The target is a DUF4410 domain-containing protein from Pseudomonadota.

Target sequence: MSKKKMLTAIVAVGLGMGVSHAAAQTAPCELHIWPAERMNSMTTGLLGGGLLDSALHGKKDARNKAQMASALDSPTQLDLLQSLDLKTLLSLPADIQVVRHEQPLERHSMNKVKTRRSDSKAACYSELIVADVFYQKAAIYGRSLKTLFMVRDFGSDDKIDFEYKAWGGNGLKLFPPKEGEDTVAALDELGTVFKKNFEEFAKNERTAVAARPKVAAK

Starting nanobody, numbered sequentially along the chain: QVQLQESGGGLVQAGGSLRLSCAASGRIGSPKVMGWYRQAPGKERELVATITRAGDTDYADSVRGRFTIARDNAKNTVYLQMNSLNPEDTAVYYCNALAWRVSGGGLRDYWGQGTQVTVSS

A model of the two together, with the target as the first chain:
Amino acid sequence: MSKKKMLTAIVAVGLGMGVSHAAAQTAPCELHIWPAERMNSMTTGLLGGGLLDSALHGKKDARNKAQMASALDSPTQLDLLQSLDLKTLLSLPADIQVVRHEQPLERHSMNKVKTRRSDSKAACYSELIVADVFYQKAAIYGRSLKTLFMVRDFGSDDKIDFEYKAWGGNGLKLFPPKEGEDTVAALDELGTVFKKNFEEFAKNERTAVAARPKVAAK
Amino acid sequence: QVQLQESGGGLVQAGGSLRLSCAASGRIGSPKVMGWYRQAPGKERELVATITRAGDTDYADSVRGRFTIARDNAKNTVYLQMNSLNPEDTAVYYCNALAWRVSGGGLRDYWGQGTQVTVSS
């Protein structure tokens, strides 16, 4: 017995029953996700930014950015996010459906646009935006990947009820690879740390929403 | 209709304990956050404790170490264990849930009607 027949029967039933069954098929909650447009690399050498330091790090930063763009391209960022239990990490409804957007949002508009970034009409609607992916190294202290995320939970009347934007950041042991080193392992590390950065962000987001000020409902 | 039903309030002597419960019913998904707020006569409502769906907790400084919040996600129920009560804990205690409706309403706060806690000296 086909579910199409049951669905058709529900829709075709008289006015009273049709109203009940139409309400029961309200669209599920949606989480819309976007990847980052921006990839950055900053390396500071032992010379602390002098002329020789600038020359050496300009080429290295360009190569790092190219490798990051390859290893964490838009589909990969979205796949990595979807490999995580987003509903648990962000305390979202169990029936949440993830809607992915391959085209990044412009980073400069992130704080200014207060309306939905998609055309969705779902009444239960949230957004997760990867705003920036940033490699950083200081000379003797270490290498890290930092990722800027933003979550926006929309309330009634299409207004943002809660918004949280913060960095997750964790160290790197393999990236960037030196000549002769295992490039595949170094690029795989970027994906692993990207997920770790999101888990860190998500924990902080949950703490922030729990601590948010309440406006008196009465 | 979404309803929050508090129980467990009452009169207790200073130093005593109470356990509040609040169950959310109706067409509501598992709340993003549940919590307890209180309002003493002549005062503004204040945060007592919150707990996220993942179990992250936060407490007002005035109750930290004396009160413990817990939740049962399967039952959409939050609890507040209140120990070492003193007269300054006397207030109406309100349950709060931040949640989406199952049938597609936007995120919003829901409030219970409140339960009186009175701590005698």

All structures and binding outcomes here are computed predictions, and none has been checked by experiment.

The first mutant is Trp100→Phe in CDR3, where the tryptophan packs against the target's Leu92, Pro93, Cys124 and Asp153. Predicted affinity is reduced, and the starting design remains the template. No reliable pose emerges. The smaller ring probably cannot span the loop and strands that the indole bridges.

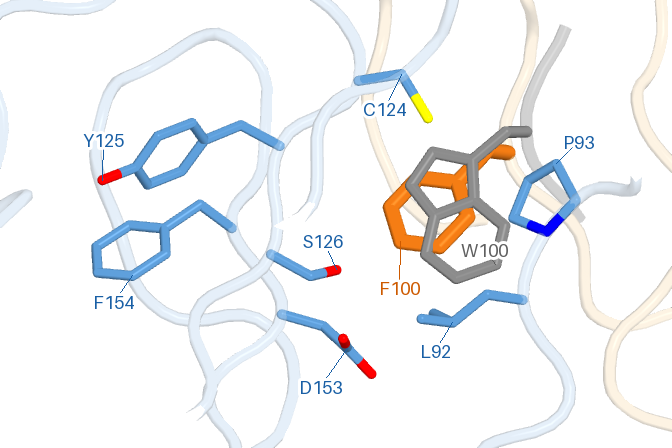
Trp100→Phe near target Leu92, Pro93, Cys124 and Asp153, with the old side chain gray, the new one orange and target residues blue. Throughout, dashed lines are the polar contacts of just the one model drawn; a bond that most other predictions lack is treated as absent in the text.

The next mutant combines Val33→Glu, Gly105→Pro and Asp109→Glu. In CDR1, Val33 rests on target Val209 and Ala210. In CDR3, Gly105 grazes target Ala123 and Cys124, and Asp109 forms salt bridges to target Arg212 and Lys214. Under these edits, modelled affinity moves sharply downward, and the template stays. The complex cannot be placed with confidence. A charge against a nonpolar helix patch is a plausible cause, but the edits are not separated.

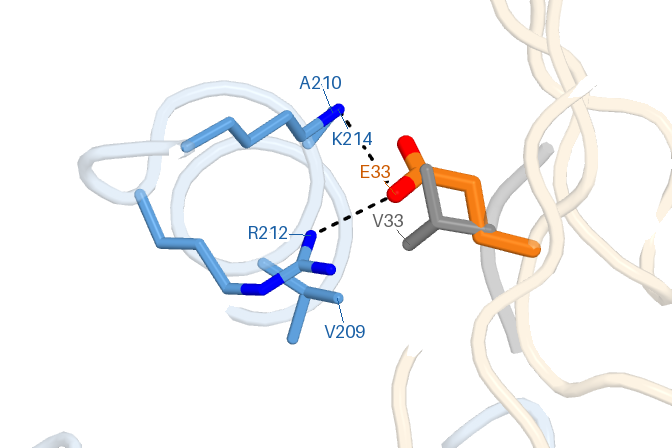
Val33→Glu with target Val209, Ala210, Arg212 and Lys214.

Leu107→Phe changes a CDR3 residue that lies against target Asp153 and Asp161 and shares a backbone hydrogen bond with target Phe154. The model expects binding to hold about level, so the leucine stays. Phenylalanine keeps only the Asp153 contact, and binder Lys32 and Trp100 lose some of theirs. The contacts do not explain why these losses cost so little.

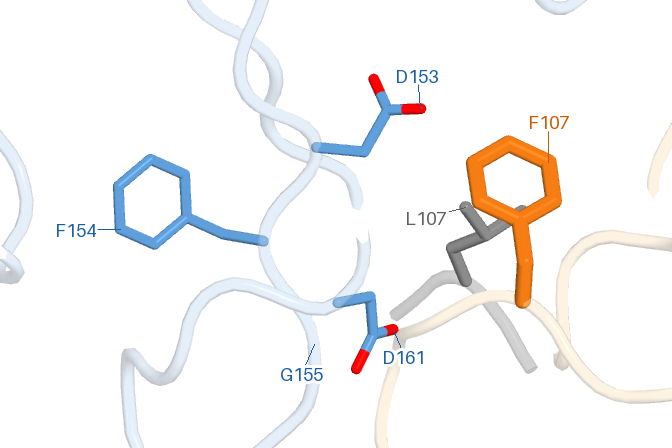
Leu107→Phe with target Asp153, Phe154, Gly155 and Asp161.

Asp58→Leu, Trp100→Asn and Leu107→Arg come together. Asp58 in CDR2 only brushes target Ala211, while Trp100 and Leu107 both press on the target strand carrying Asp153. The combination is predicted to strongly disfavor complex formation and is dropped. It yields no trustworthy pose. Losing the indole may matter, as the phenylalanine mutant suggests, though the other edits could contribute.

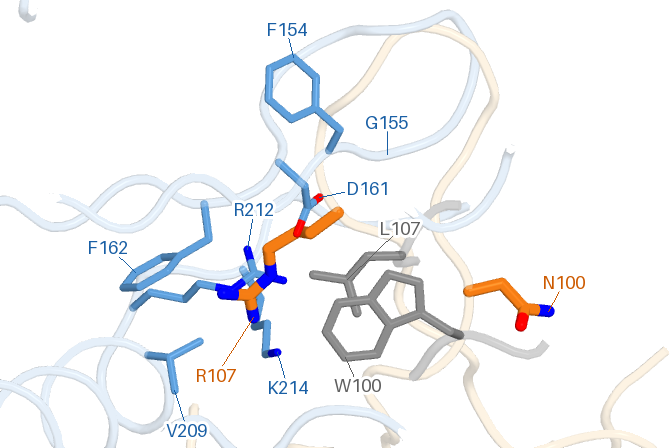
Trp100→Asn and Leu107→Arg, laid onto the template's pose, with target Phe154, Asp161, Val209 and Arg212.

Another mutant carries Thr52→Tyr, Gly104→Val and Gly105→Tyr. Thr52 in CDR2 packs on target Arg206. Both CDR3 glycines skim target Ala123 and Cys124, and Gly104 also skims Thr26. Computed affinity is reduced, leaving the template as it is. The pose is uncertain. All three edits add bulk, so crowding or lost loop flexibility could be responsible.

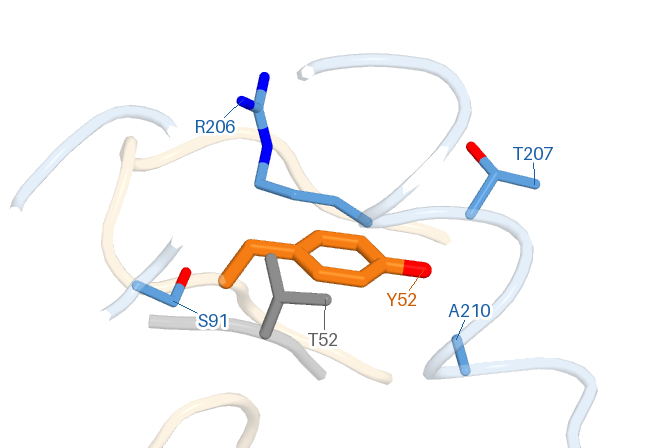
Thr52→Tyr with target Ser91, Arg206, Thr207 and Ala210.

Gly29→Tyr puts a side chain at a CDR1 position with no consistent target contact. Predicted affinity moves upward, and this mutant becomes the template. The tyrosine packs on target Cys29 and Pro93 and hydrogen-bonds to target Asp95, while binder Ser30 also reaches Pro93. Aromatic rings sit well against proline, and the added surface apparently outweighs contacts lost by binder Arg53 and Trp100.

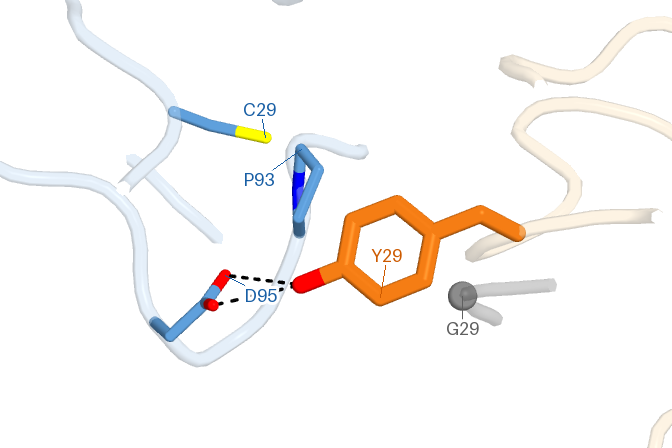
Gly29→Tyr with target Cys29, Pro93 and Asp95.

Lys32→Arg alters a well-connected CDR1 residue. The lysine hydrogen-bonds to the backbone of target Leu90, packs on Ser91 and Val209, and forms salt bridges with Asp153 and Glu205. The model expects binding to fall, so lysine is retained. Arginine keeps all those partners, but binder Leu107 loses target Phe154 and Asp161, and binder Asp109 loses target Arg212. The larger guanidinium group may nudge CDR3 out of place.

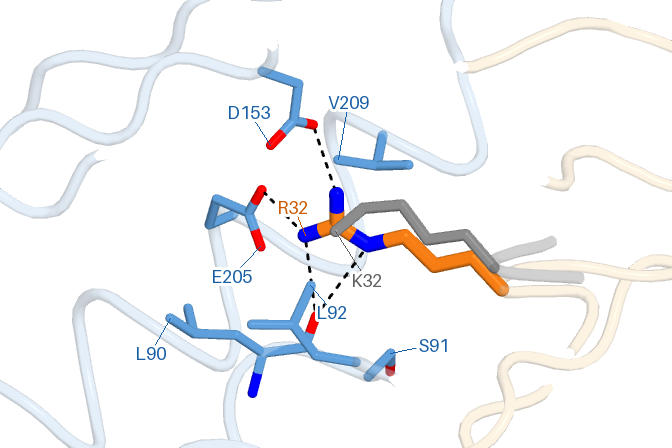
Lys32→Arg with target Leu90, Ser91, Asp153, Glu205 and Val209.

Leu98→Tyr replaces a CDR3 leucine that leans on target Arg212. The edit likely favors complex formation in the model and joins the template. The ring covers both Arg212 and Val209 of the target. Binder Tyr37 gains a hydrogen bond to target Lys214, although binder Asn96 and Asp109 lose their links to it. A broad aromatic face probably suits the valine and flat guanidinium better than leucine does.

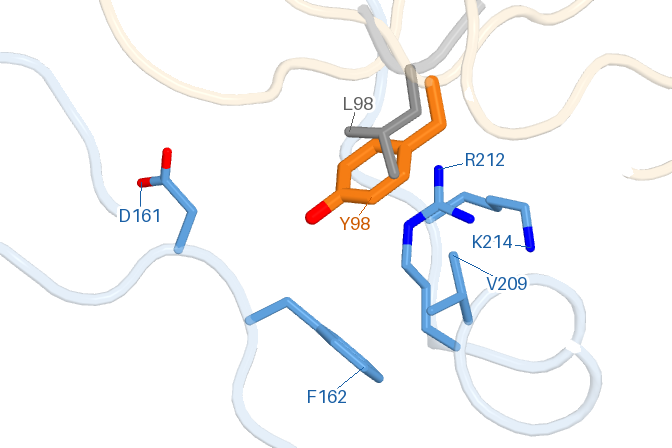
Leu98→Tyr with target Asp161, Val209, Arg212 and Lys214.

The following mutant has Ser30→Arg, Arg53→Ser and Val102→Gly, one in each CDR. Ser30 touches target Pro93, Arg53 lies against target Ser91, and Val102 grazes target Ala24 and Gln25. Predicted affinity is improved, and all three edits are carried forward. Arg30 hydrogen-bonds to the backbone of target Leu92 and packs along Pro93 and Ala94, while Ser53 and Gly102 make only glancing contact. Binder Tyr29 trades target Asp95 for Ala27 and Cys124. Better coverage of the target loop may explain the gain, but no single edit can be credited.

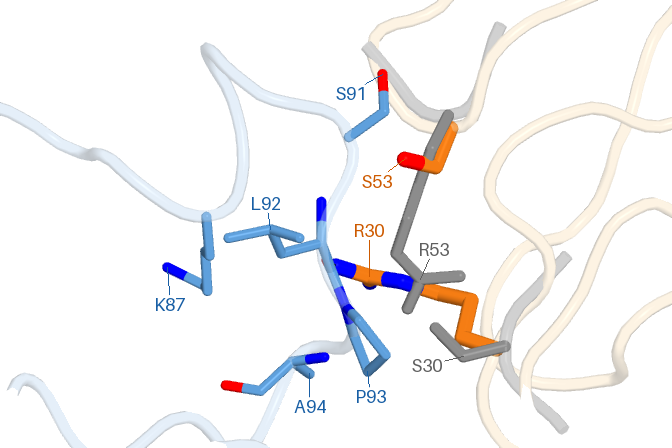
Ser30→Arg and Arg53→Ser with target Ser91, Leu92, Pro93 and Ala94.

Asp109→Phe removes the CDR3 carboxylate that pairs with target Arg212. Under this edit, computed affinity moves steeply downward, and the aspartate stays. No dependable pose results. With target Lys214 also nearby, this basic patch seems to need a countercharge that a phenyl ring cannot supply.

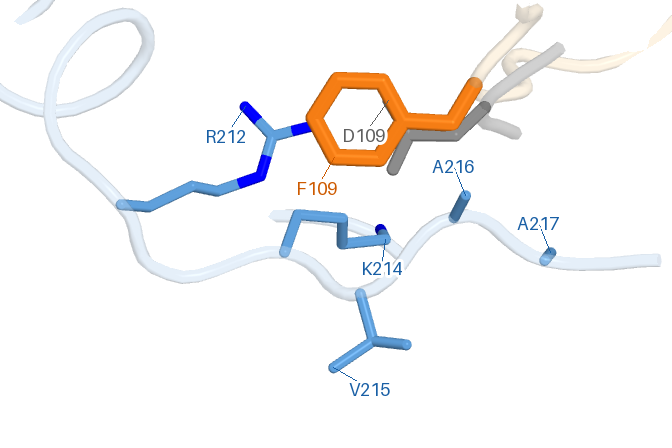
Asp109→Phe with target Arg212, Lys214 and Val215.

Arg30→Ser, Lys32→Arg and Gly105→Pro are tried together. Arg30 holds the target loop from Leu92 to Ala94, Lys32 contacts target Leu90, Ser91, Asp153 and Val209, and Gly105 now shares a backbone hydrogen bond with target Ser156. The model expects binding to fall a long way, and the template is kept. Ser30 retains only Pro93. Pro105, lacking an amide hydrogen, packs on target Ala123 and Ser156 without the backbone bond. Arg32 adds polar contacts, yet it was already unfavorable alone, so the damage may be shared.

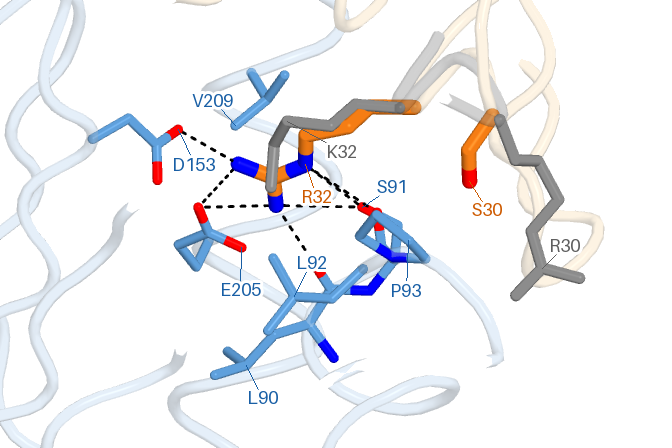
Lys32→Arg and Arg30→Ser with target Leu90, Ser91, Pro93, Asp153 and Glu205.

Leu107→Gly strips away the side chain lying on target Asp153 and Asp161, at a position whose backbone pairs with target Phe154. The edit is predicted to disfavor complex formation and is set aside. Glycine makes only a backbone hydrogen bond to Asp161, and binder Lys32, Tyr37 and Tyr98 each lose a hydrogen bond, despite new salt bridges elsewhere. Since phenylalanine was tolerated, nonpolar bulk seems to be what this position needs.

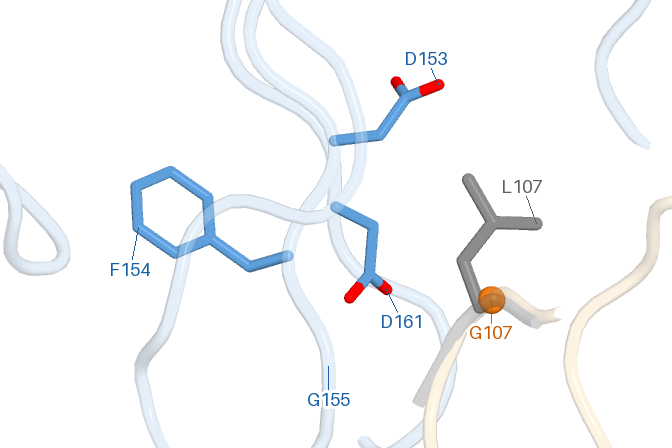
Leu107→Gly with target Asp153, Phe154, Gly155 and Asp161.

Ala54→Glu enlarges a CDR2 residue that sits against target Thr88 and Arg206. Modelled affinity is reduced, so alanine remains. Glutamate touches the same residues without forming a salt bridge, while binder Asp56 stops packing on Arg206 and binder Arg30 leaves target Pro93. The added acid may crowd a site that Asp56 already serves.

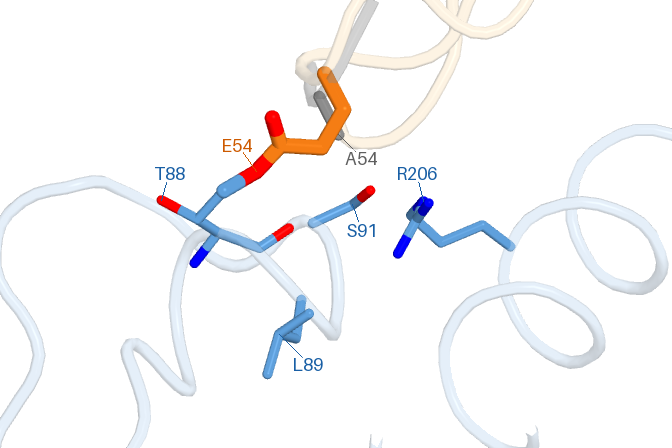
Ala54→Glu with target Thr88, Leu89, Ser91 and Arg206.

Arg27→Tyr, Asp56→Ala and Gly105→Lys make up the next mutant. Arg27 in CDR1 brushes target Gln25, Asp56 forms a salt bridge with target Arg206, and Gly105 bonds to the backbone of target Ser156. Predicted affinity moves far downward, and the template stands. The binder shifts, and none of the new side chains makes a firm contact. Binder Tyr29 loses target Cys29 and Pro93 as binder Arg30 moves toward Cys29 and Asp95. Losing the salt bridge and backbone bond together may let the pose slip.

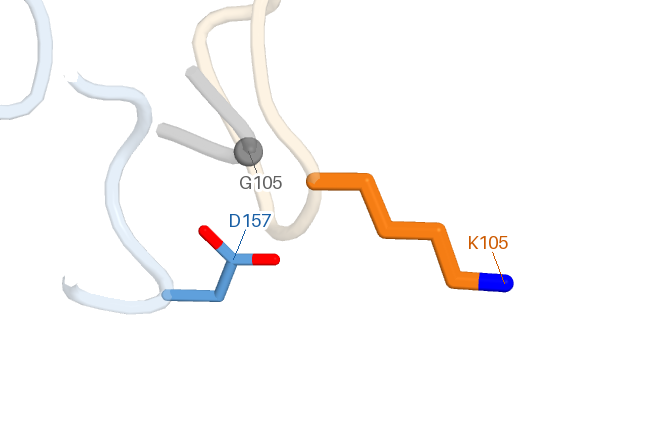
Gly105→Lys with target Asp157.

Arg27→Gly, Thr50→Arg and Asp109→Tyr are combined. Arg27 and the CDR2 residue Thr50 lightly touch target Gln25 and Ala210, respectively, while Asp109 pairs with target Arg212. The model expects binding to fall sharply, and the edits are discarded. No convincing pose is found. The result echoes the loss of the carboxylate in Asp109→Phe, although an arginine near the target's basic helix could also hurt.

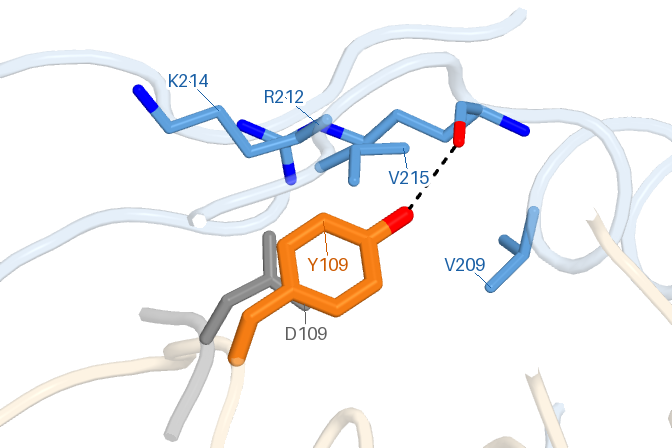
Asp109→Tyr with target Val209, Arg212, Lys214 and Val215.

The best design overall carries Gly29→Tyr, Ser30→Arg, Arg53→Ser, Leu98→Tyr and Val102→Gly. Its interface is modelled with confidence, and it is predicted to bind far better than the starting nanobody.

Final sequence: QVQLQESGGGLVQAGGSLRLSCAASGRIYRPKVMGWYRQAPGKERELVATITSAGDTDYADSVRGRFTIARDNAKNTVYLQMNSLNPEDTAVYYCNAYAWRGSGGGLRDYWGQGTQVTVSS

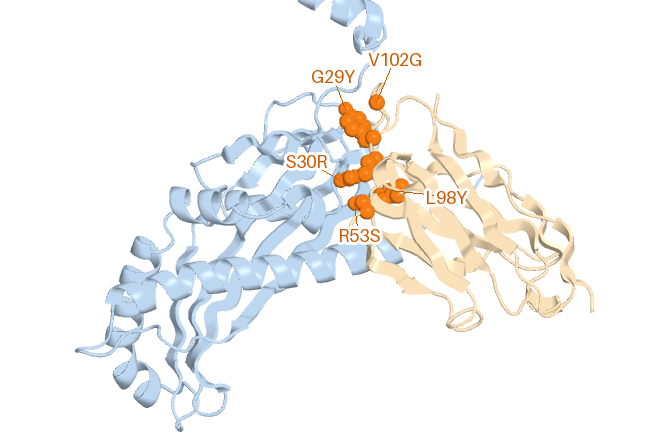
The final complex, with the target pale blue, the binder pale orange and side chains that differ from the start as orange spheres.

The predictions favor a binder that surrounds target Pro93 with large side chains: tyrosine at binder position 29, tryptophan at 100 and, less certainly, arginine at 30. They favor tyrosine at 98 over target Val209 and Arg212, and leucine or phenylalanine at 107 against target Asp153. The preferred charges are specific, with lysine at 32 facing target Asp153 and aspartate at 109 facing target Arg212. Binder Asp56 on target Arg206, Val33 on the nonpolar helix patch and Gly105 against target Ser156 also look worth keeping, although they were changed only in combinations. Framework Tyr37 and Trp111, never edited, hold the target's tail around Lys214.

The predictions argue against shrinking the binder's Trp100, stripping Leu107 of its side chain, or putting arginine at 32, glutamate at 54 or an aromatic ring at 109. Even an edit that keeps its own contacts can lower modelled affinity, apparently by disturbing those of its neighbors.